# Antibody side chains against CopZ

The target is the copper chaperone CopZ from Cyanobacteriota: MHISTLEIEGMMCSGCGEIIERAAKKIPGIEKCTVEFSKSQATVVYDPQLVTMETVQRALAGAGYSTQVVENSSVA

The starting antibody Fv, its heavy (HC) and light (LC) chains each numbered sequentially, is: VH: EVQLVESGGGLVQPGGSLRLSCAASGFTVSTYSMHWVRQAPGKGLEWVAYIYPLVDLTYYADSVKGRFTISADTSKNTAYLQMNSLRAEDTAVYYCARLSLAPNSGSLALDYWGQGTLVTVSS VL: DIQMTQSPSSLSASVGDRVTITCRASQSISNQLAWYQQKPGKAPKLLIYSASNLASGVPSRFSGSRSGTDFTLTISSLQPEDFATYYCQQLLRKPLTFGQGTKVEIK

In silico complex, binder last:
């Protein structure tokens, strides 16, 4: 499993976090997506053999949220 | 090649209804955000609504909320705009457009547009 | 809602002129701004995304820049095919509002 942190633009309310979490969870290979509204960030736990962060970012872009990957780590 | 073709425009009386279609080819509507933008004669562009089928997400401009419904039929690769309770101020060319999907760069824009379909609301 | 104020609303220019069009956002929109060109009877066409990036196939005489909430579209040497109406659009926050447009006419 890999863990990536996304910085998210356009987060204006707590409802934005629910939309972002829902969009990420529709993607096969995503184990967990947690939005921290106060930091405008999301933490994504995923299987790198099933999904790339590019795929996650494209799903969020479709909902109107541009993102940047700001931290990555692998978890054995 | 990406193409969007609007249809369903016409002349309608105030209070009437029309359904616009946006047939897409060269990409899969289910994975893109599809937008409607209108332009009244001699006026600027006004964003109307969008649908993102991946998560059943819709948004509407306040001027049309409660009267217009956006939907998509992914099996036909087509988006729709159901317009009810039409008013004279809804008279416009209606364009459908696709939101670009750019990774990690904030590259959001309406990158492909249809030719537009004219809706005239007049008694 | 975020308001986008374009200026000027129209201008007259000659082929070869440098043209500058400004769009001001009512609040910060980061770089989430696009520019579109629209010719009479045609759909809008994407020119610039993310404030300064040229869309595919757009001539290098077009450029975009940002200073705070002020965004500028520049045409370095106006060509006959550039006489059109130009719109900015913010894409940070719904509703995804457009500027009112700038019509560029032949002098």
């Amino acid at each position: 499993m890999h863990i990536s942190t996304l910085e998210i633009e356009g987060m204006m309310c707590s409802g934005c976090g629910e939309i972002i979490e829902r969009a990420a969870k529709k993607i096969p290979g995503i184990e967990k997506c947690t939005v921290e509204f106060s930091k405008s960030q999301a933490t994504v736990v995923y299987d790198p053999q099933l999904v790339t962060m590019e795929t996650v970012q494209r799903a969020l872009a479709g909902a109107g949220y541009s993102t940047q990957v700001v931290e990555n780590s692998s978890v054995a | 090649e990406v193409q969007l073709v609007e249809s369903g425009g016409g002349l309608v009386q105030p209070g009437g209804s029309l359904r616009l279609s946006c047939a897409a080819s060269g990409f899969t509507v289910s994975t893109y955000s599809m937008h409607w933008v209108r332009q009244a004669p001699g006026k600027g562009l006004e964003w109307v609504a969008y649908i993102y089928p991946l998560v059943d997400l819709t948004y509407y401009a306040d001027s049309v909320k409660g009267r217009f419904t956006i939907s998509a039929d992914t099996s036909k690769n087509t988006a729709y705009l159901q317009m009810n309770s039409l008013r004279a101020e809804d008279t416009a060319v209606y364009y459908c457009a696709r939101l670009s999907l750019a990774p990690n760069s904030g590259s959001l824009a309406l990158d492909y547009w249809g030719q537009g379909t004219l809706v005239t609301v007049s008694s | 809602d975020i308001q986008m104020t374009q200026s000027p609303s129209s201008l007259s220019a000659s082929v070869g002129d440098r043209v500058t069009i400004t769009c001001r956002a009512s609040q910060s929109i980061s770089n989430q701004l696009a520019w579109y060109q629209q010719k009479p009877g045609k759909a809008p066409k994407l020119l610039i995304y993310s404030a300064s990036n040229l869309a595919s196939g757009v001539p290098s005489r077009f450029s975009g820049s940002r200073s705070g909430t002020d965004f500028t579209l520049t045409i370095s040497s106006l060509q006959p095919e550039d006489f059109a109406t130009y719109y900015c659009q913010q894409l940070l926050r719904k509703p995804l509002t457009f500027g009112q447009g700038t019509k560029v006419e032949i002098k």

All structures and outcomes here are computed predictions, not measurements.

## 1. HC Asn104 to Glu

Problem: HC Asn104, in CDR-H3, grazes target Gln68. What does a swap to Glu do?

Solution: Predicted affinity is essentially unchanged, and the starting design remains the template. Glu makes no lasting contact, suggesting a peripheral position.

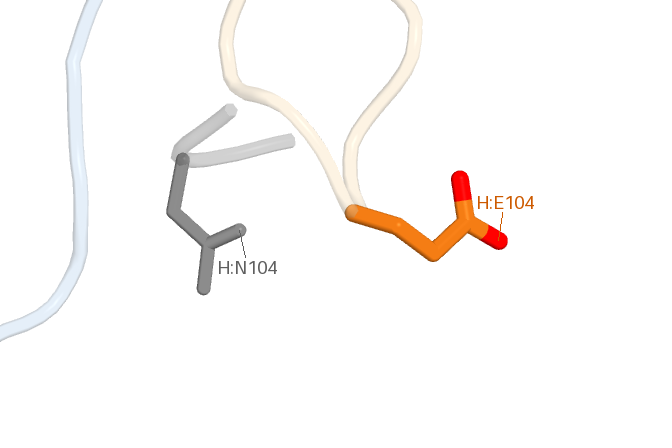
HC Asn104 to Glu, old binder overlaid on the new pose, with old side chains gray, new ones orange and target residues blue, though none is near enough here. The close-ups each come from a single predicted structure, whose polar contacts are dashed; the description keeps to bonds found in a majority of the models.

## 2. HC Ser105 to Glu, LC Lys94 to Val

Problem: HC Ser105 brushes target Thr67, while LC Lys94, in CDR-L3, hydrogen-bonds to the target's Ala63 backbone. How do Glu and Val fare?

Solution: The pair is predicted to impair binding and is dropped. Glu only grazes target Ser66, and Val loses the hydrogen bond. The pose shifts, gaining a salt bridge between HC Asp56 and target Lys26 but losing several CDR-H2 contacts, which may outweigh it.

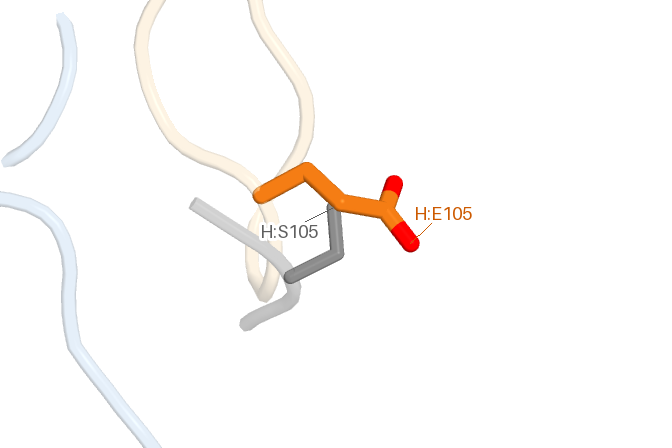
HC Ser105 to Glu, with no target residue close enough to draw.

## 3. HC Leu54 to Phe

Problem: HC Leu54, in CDR-H2, rests against target Lys26. What happens with an aromatic ring?

Solution: Predicted affinity increases, and this candidate becomes the template. Phe contacts target Ala23 and Lys26, and its backbone hydrogen-bonds to Lys26. The broader ring probably covers more of this helix's nonpolar surface.

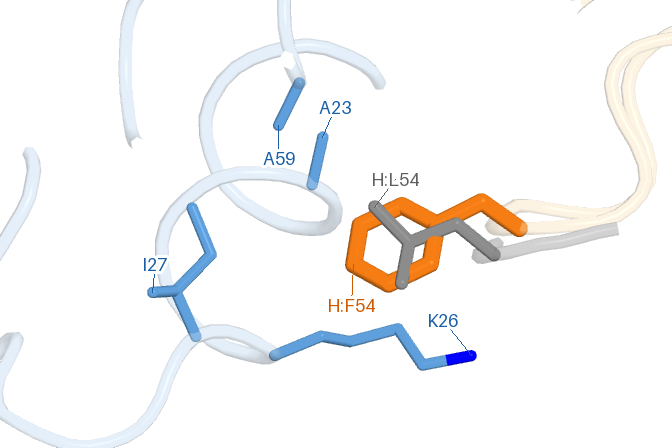
HC Leu54 to Phe beside target Ala23, Lys26, Ile27 and Ala59.

## 4. HC Ser107 to Thr, LC Lys94 to Tyr

Problem: HC Ser107 skims target Ser66, and LC Lys94 bonds to the target's Ala63 backbone. What follows from Thr and Tyr?

Solution: The candidate is inferior by the score, so the template stays. Thr still skims Ser66, while Tyr merely brushes target Gly64. Losing lysine's hydrogen bond again is a plausible cause, though neither swap is isolated.

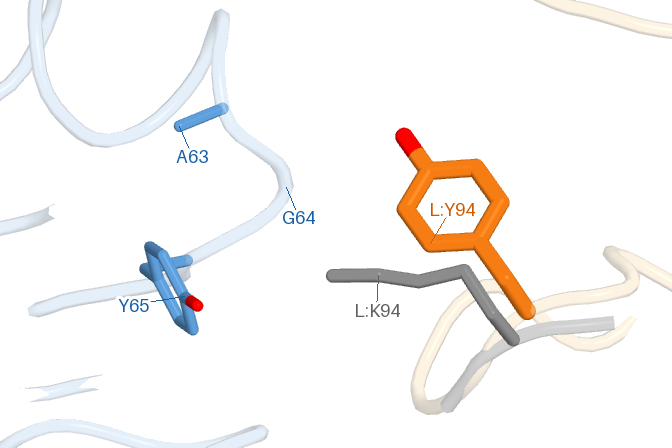
LC Lys94 to Tyr near target Ala63, Gly64 and Tyr65.

## 5. HC Val29 to Ile

Problem: HC Val29, in CDR-H1, has no stable target contact. Does Ile change anything?

Solution: Predicted affinity holds level, and the template stays. Ile makes no stable contact either.

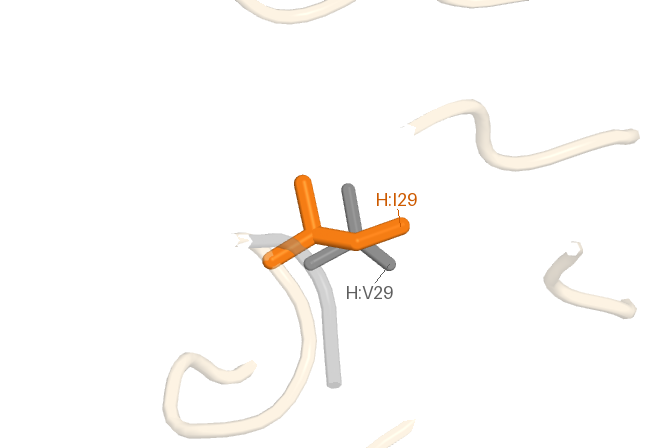
HC Val29 to Ile, with no target residue within drawing range.

## 6. HC Tyr59 to Ser, HC Leu101 to Tyr

Problem: HC Tyr59 makes no lasting contact, while HC Leu101, in CDR-H3, lies against target Arg58 and Ala61. How do Ser and Tyr compare?

Solution: The score is about the same, and neither swap is kept. Ser59 stays unengaged. Tyr101 retains both contacts and adds packing and a hydrogen bond with target Gln57, so the contacts leave the tie unexplained.

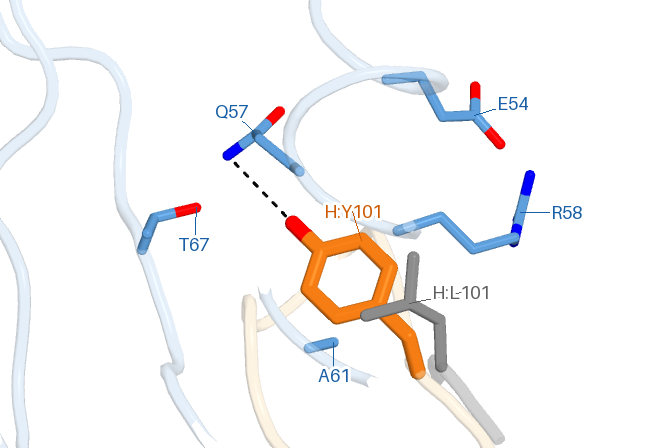
HC Leu101 to Tyr among target Gln57, Arg58 and Ala61.

## 7. HC Tyr52 to His, HC Phe54 to Thr

Problem: HC Tyr52, in CDR-H2, covers target Ala59, Gly62 and Ala63 and hydrogen-bonds to the Ala59 backbone. HC Phe54 meets target Ala23 and Lys26. What do His and Thr bring?

Solution: Predicted affinity is far lower, and the template stands. No reliable pose emerges. Two smaller, more polar residues may cover this nonpolar patch poorly.

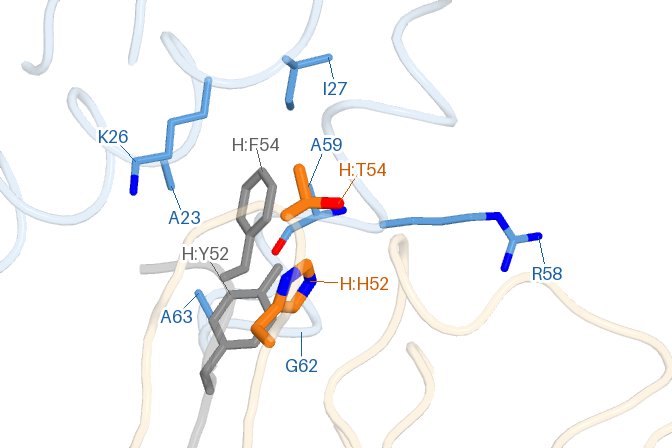
HC Tyr52 to His and Phe54 to Thr near target Ala23, Lys26, Ala59 and Gly62.

## 8. HC Tyr52 to Val

Problem: HC Tyr52 both covers and hydrogen-bonds to target Ala59. What if it alone becomes Val?

Solution: This swap is expected to hurt greatly and is discarded. The pose is uncertain, but Val has neither ring nor hydroxyl, suggesting that hydrophobicity alone is insufficient here.

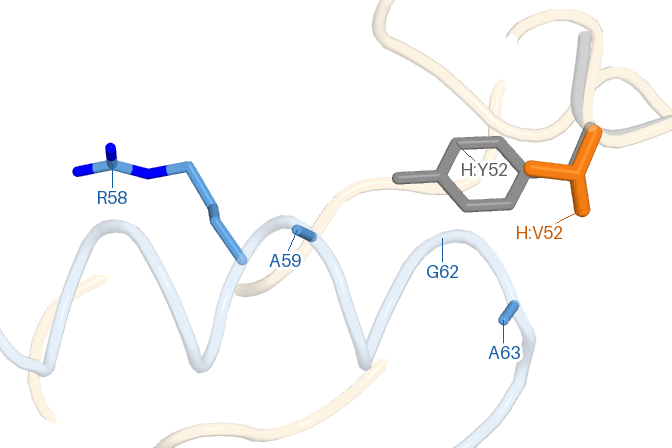
HC Tyr52 to Val, overlaid on the earlier pose, near target Ala59, Gly62 and Ala63.

## 9. HC Tyr52 to Pro, LC Leu92 to Glu

Problem: HC Tyr52 sits against target Ala59, Gly62 and Ala63, and LC Leu92 against target Glu9. How do Pro and Glu perform?

Solution: Predicted affinity decreases sharply, leaving the template in place. No dependable pose results. Pro removes tyrosine's ring and hydroxyl, and the new Glu might repel target Glu9.

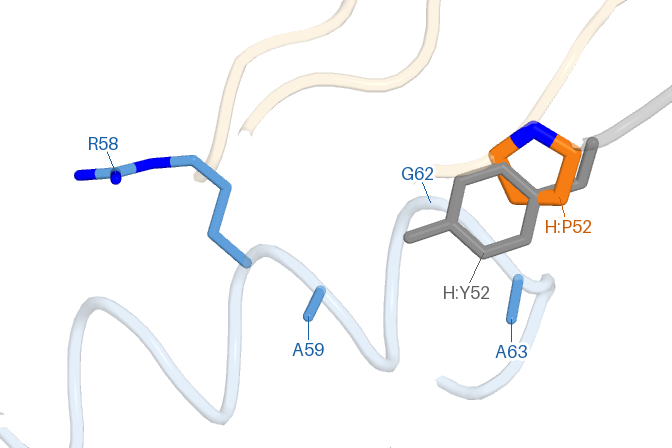
HC Tyr52 to Pro near target Ala59, Gly62 and Ala63.

## 10. HC Phe54 to Pro, HC Leu99 to Phe

Problem: HC Phe54 engages target Ala23 and Lys26, while HC Leu99 grazes target Ala61. What comes of Pro and Phe, respectively?

Solution: The candidate is far inferior by the score and is set aside. With the pose unresolved, a distorted CDR-H2 or crowding at HC position 99 are only guesses.

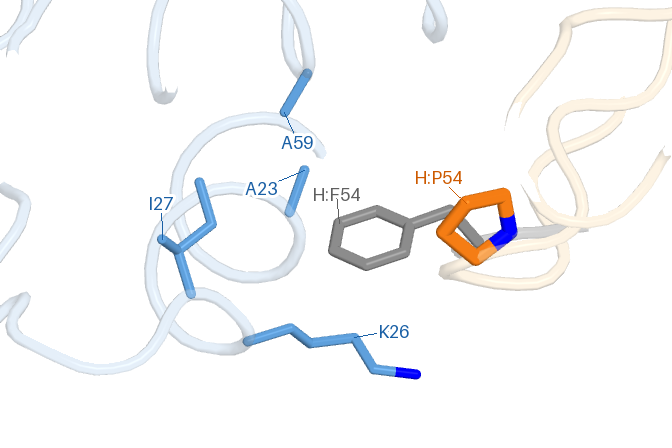
HC Phe54 to Pro near target Ala23, Lys26 and Ile27.

## 11. HC Tyr52 to Phe, HC Leu57 to Phe

Problem: HC Tyr52 bonds to the target's Ala59 backbone, and HC Leu57 touches target Ile19 and Ala63. What if both become Phe?

Solution: The pair is predicted to impair binding severely, so the template stays. Phe52 preserves the packing but loses the hydrogen bond, and Phe57 keeps only Ile19. The hydroxyl probably matters, although either swap could be responsible.

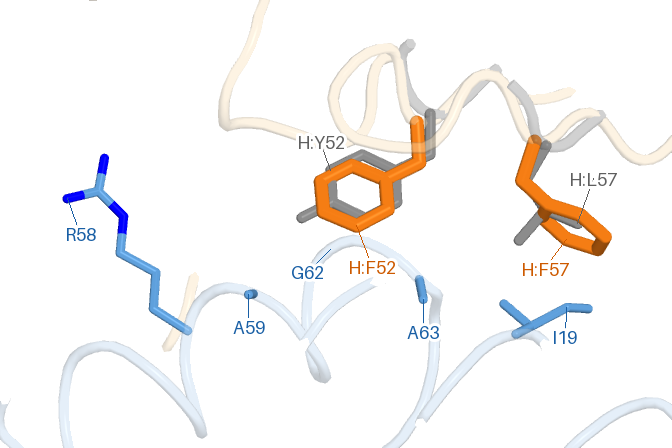
HC Tyr52 to Phe and Leu57 to Phe beside target Ile19, Ala59, Gly62 and Ala63.

## 12. HC Phe54 to Val, HC Leu101 to Ile

Problem: HC Phe54 covers target Ala23 and Lys26, and HC Leu101 meets target Arg58 and Ala61. What is the effect of Val and Ile?

Solution: Predicted affinity is much lower, and both are dropped. Val only brushes Lys26, Ile loses Ala61, and HC Val55 loses its backbone hydrogen bond to target Arg22. Reduced coverage of both helices is the likely cost.

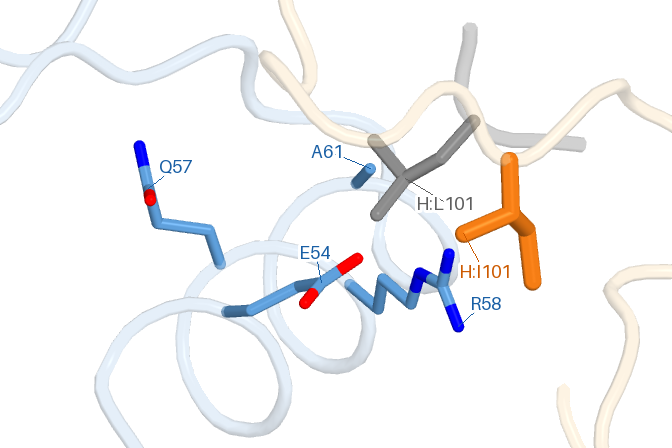
HC Leu101 to Ile near target Gln57, Arg58 and Ala61.

## 13. HC Val55 to Ile, LC Arg93 to Ser

Problem: HC Val55 touches target Ala23 and bonds through its backbone to target Arg22. LC Arg93 leans on target Met12. Where do Ile and Ser lead?

Solution: Together they are predicted to improve binding, giving a new template. Ile keeps both interactions and adds packing against Arg22, while Ser hardly reaches Met12. Ile's extra carbon may fill space along the helix, but the credit cannot be divided.

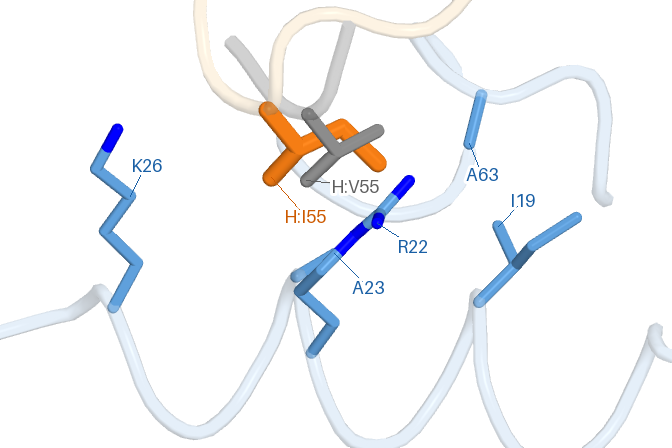
HC Val55 to Ile beside target Arg22, Ala23 and Lys26.

## 14. HC Leu101 to Tyr

Problem: In this template, HC Leu101 contacts target Ala61. What does Tyr do on its own?

Solution: Predicted affinity scarcely moves, so Leu stays. Tyr also reaches target Gln57 and Arg58, but the wider contact again brings no evident benefit.

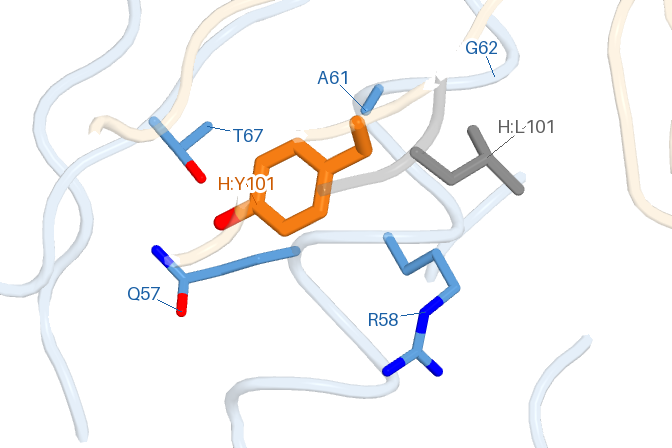
HC Leu101 to Tyr beside target Gln57, Arg58 and Ala61.

## 15. HC Ile55 to Asn

Problem: HC Ile55 lies against target Arg22 and Ala23, with a backbone hydrogen bond to Arg22. How does Asn fare?

Solution: Predicted affinity decreases steeply, and Ile stays. Asn keeps only Ala23, and HC Phe54 loses target Ala23 and Ile27. A polar amide seems ill suited to this nonpolar spot.

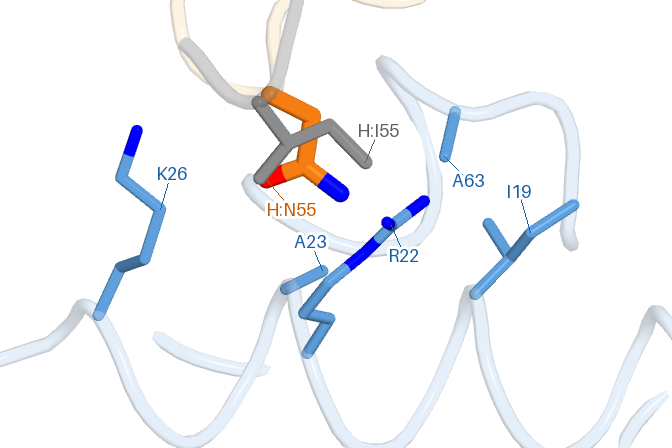
HC Ile55 to Asn near target Arg22, Ala23 and Lys26.

## 16. HC Ile55 to Phe, HC Leu101 to Ile

Problem: HC Ile55 engages target Arg22 and Ala23, and HC Leu101 touches target Ala61. What results from Phe and Ile?

Solution: The pair is expected to hurt considerably and is not kept. Phe55 trades Arg22 for target Ala59 and Ala63, while HC Phe54 loses target Ala23 and Lys26. Ile101 contacts target Arg58 and Ala61. The new ring may displace its neighbour, though Ile101 could contribute.

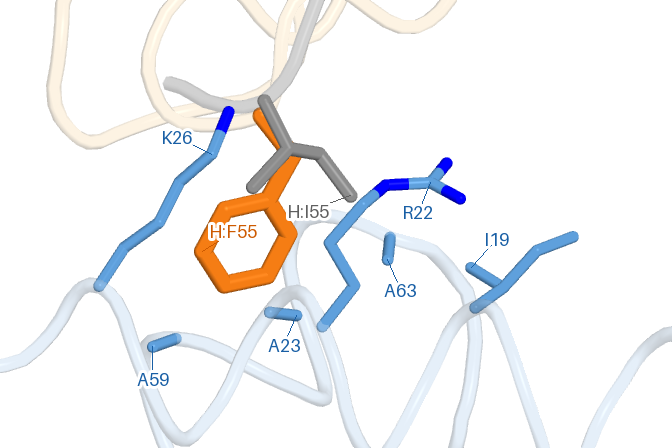
HC Ile55 to Phe among target Arg22, Ala23, Ala59 and Ala63.

## 17. HC Pro103 to Ile, HC Ala109 to Met

Problem: In CDR-H3, HC Pro103 grazes target Arg58, and HC Ala109 has no stable contact. What do Ile and Met do?

Solution: The candidate is superior by the score and becomes the template. Ile nestles against target Glu54 and Gln57, while Met stays unengaged. HC Leu101 gains target Gln57, and the HC Ser105 backbone bonds to target Gln68. The loop may settle more closely, through either swap or both.

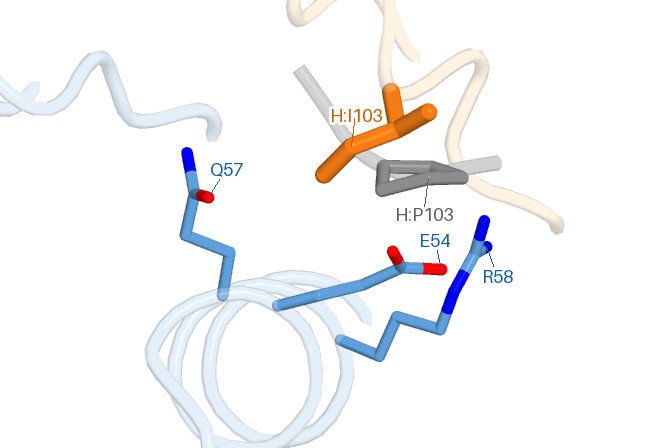
HC Pro103 to Ile beside target Glu54, Gln57 and Arg58.

## 18. HC Tyr52 to Ala, HC Phe54 to Leu

Problem: HC Tyr52 spans target Ala59, Gly62 and Ala63, and HC Phe54 spans target Ala23, Lys26 and Ile27. How do Ala and Leu compare?

Solution: Predicted affinity is far lower, and the template holds. Ala retains only Gly62, Leu only Ile27, and both residues' hydrogen bonds vanish. HC Ser33 and Leu57 also lose interactions, suggesting that the rings help seat their neighbours.

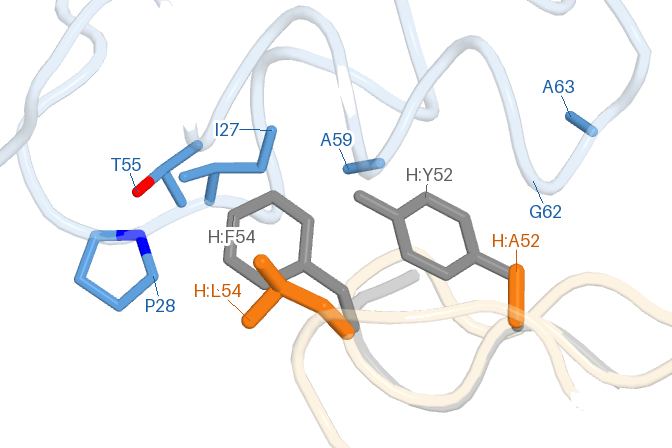
HC Phe54 to Leu and Tyr52 to Ala, old binder overlaid on the new pose, near target Ile27, Ala59, Gly62 and Ala63.

## What CopZ wants from a binder

Candidate 17 is the best overall, with predicted affinity far higher than at the start. It carries HC Phe54, Ile55, Ile103 and Met109 and LC Ser93: VH: EVQLVESGGGLVQPGGSLRLSCAASGFTVSTYSMHWVRQAPGKGLEWVAYIYPFIDLTYYADSVKGRFTISADTSKNTAYLQMNSLRAEDTAVYYCARLSLAINSGSLMLDYWGQGTLVTVSS VL: DIQMTQSPSSLSASVGDRVTITCRASQSISNQLAWYQQKPGKAPKLLIYSASNLASGVPSRFSGSRSGTDFTLTISSLQPEDFATYYCQQLLSKPLTFGQGTKVEIK

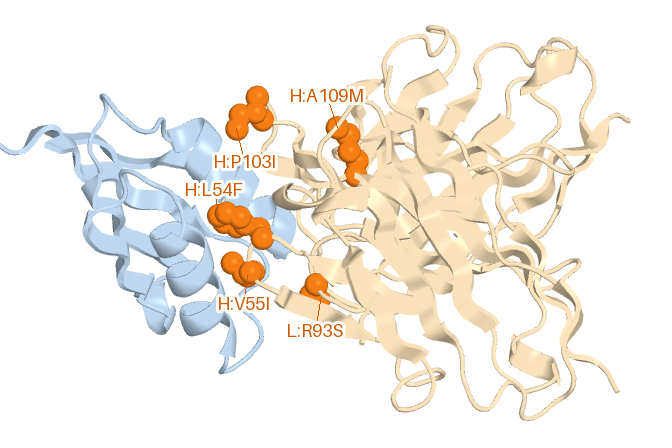
The final complex, target pale blue and binder pale orange, with side chains changed from the start as orange spheres.

The predictions favor a CDR-H2 that covers the nonpolar face of the target's two helices. That means Tyr at HC 52, offering both ring and hydroxyl, Phe at HC 54, and medium aliphatic residues such as HC Ile55 and Leu57. In CDR-H3, HC Leu101 and Ile103 cover the target helix from Glu54 to Ala61, with Tyr tolerated at HC 101.

Hydrogen bonds complete the modelled interface: HC Ser33, HC Tyr50 and LC Lys94 reach the target backbone at Gly62 and Ala63, while LC Ser30 and Gln32 hold target Glu9.

The predictions most clearly disfavor replacing HC Tyr52 or putting Asn at HC 55. Paired swaps also caution against shrinking HC Phe54, placing Phe at HC 55 or Ile at HC 101, and giving up LC Lys94.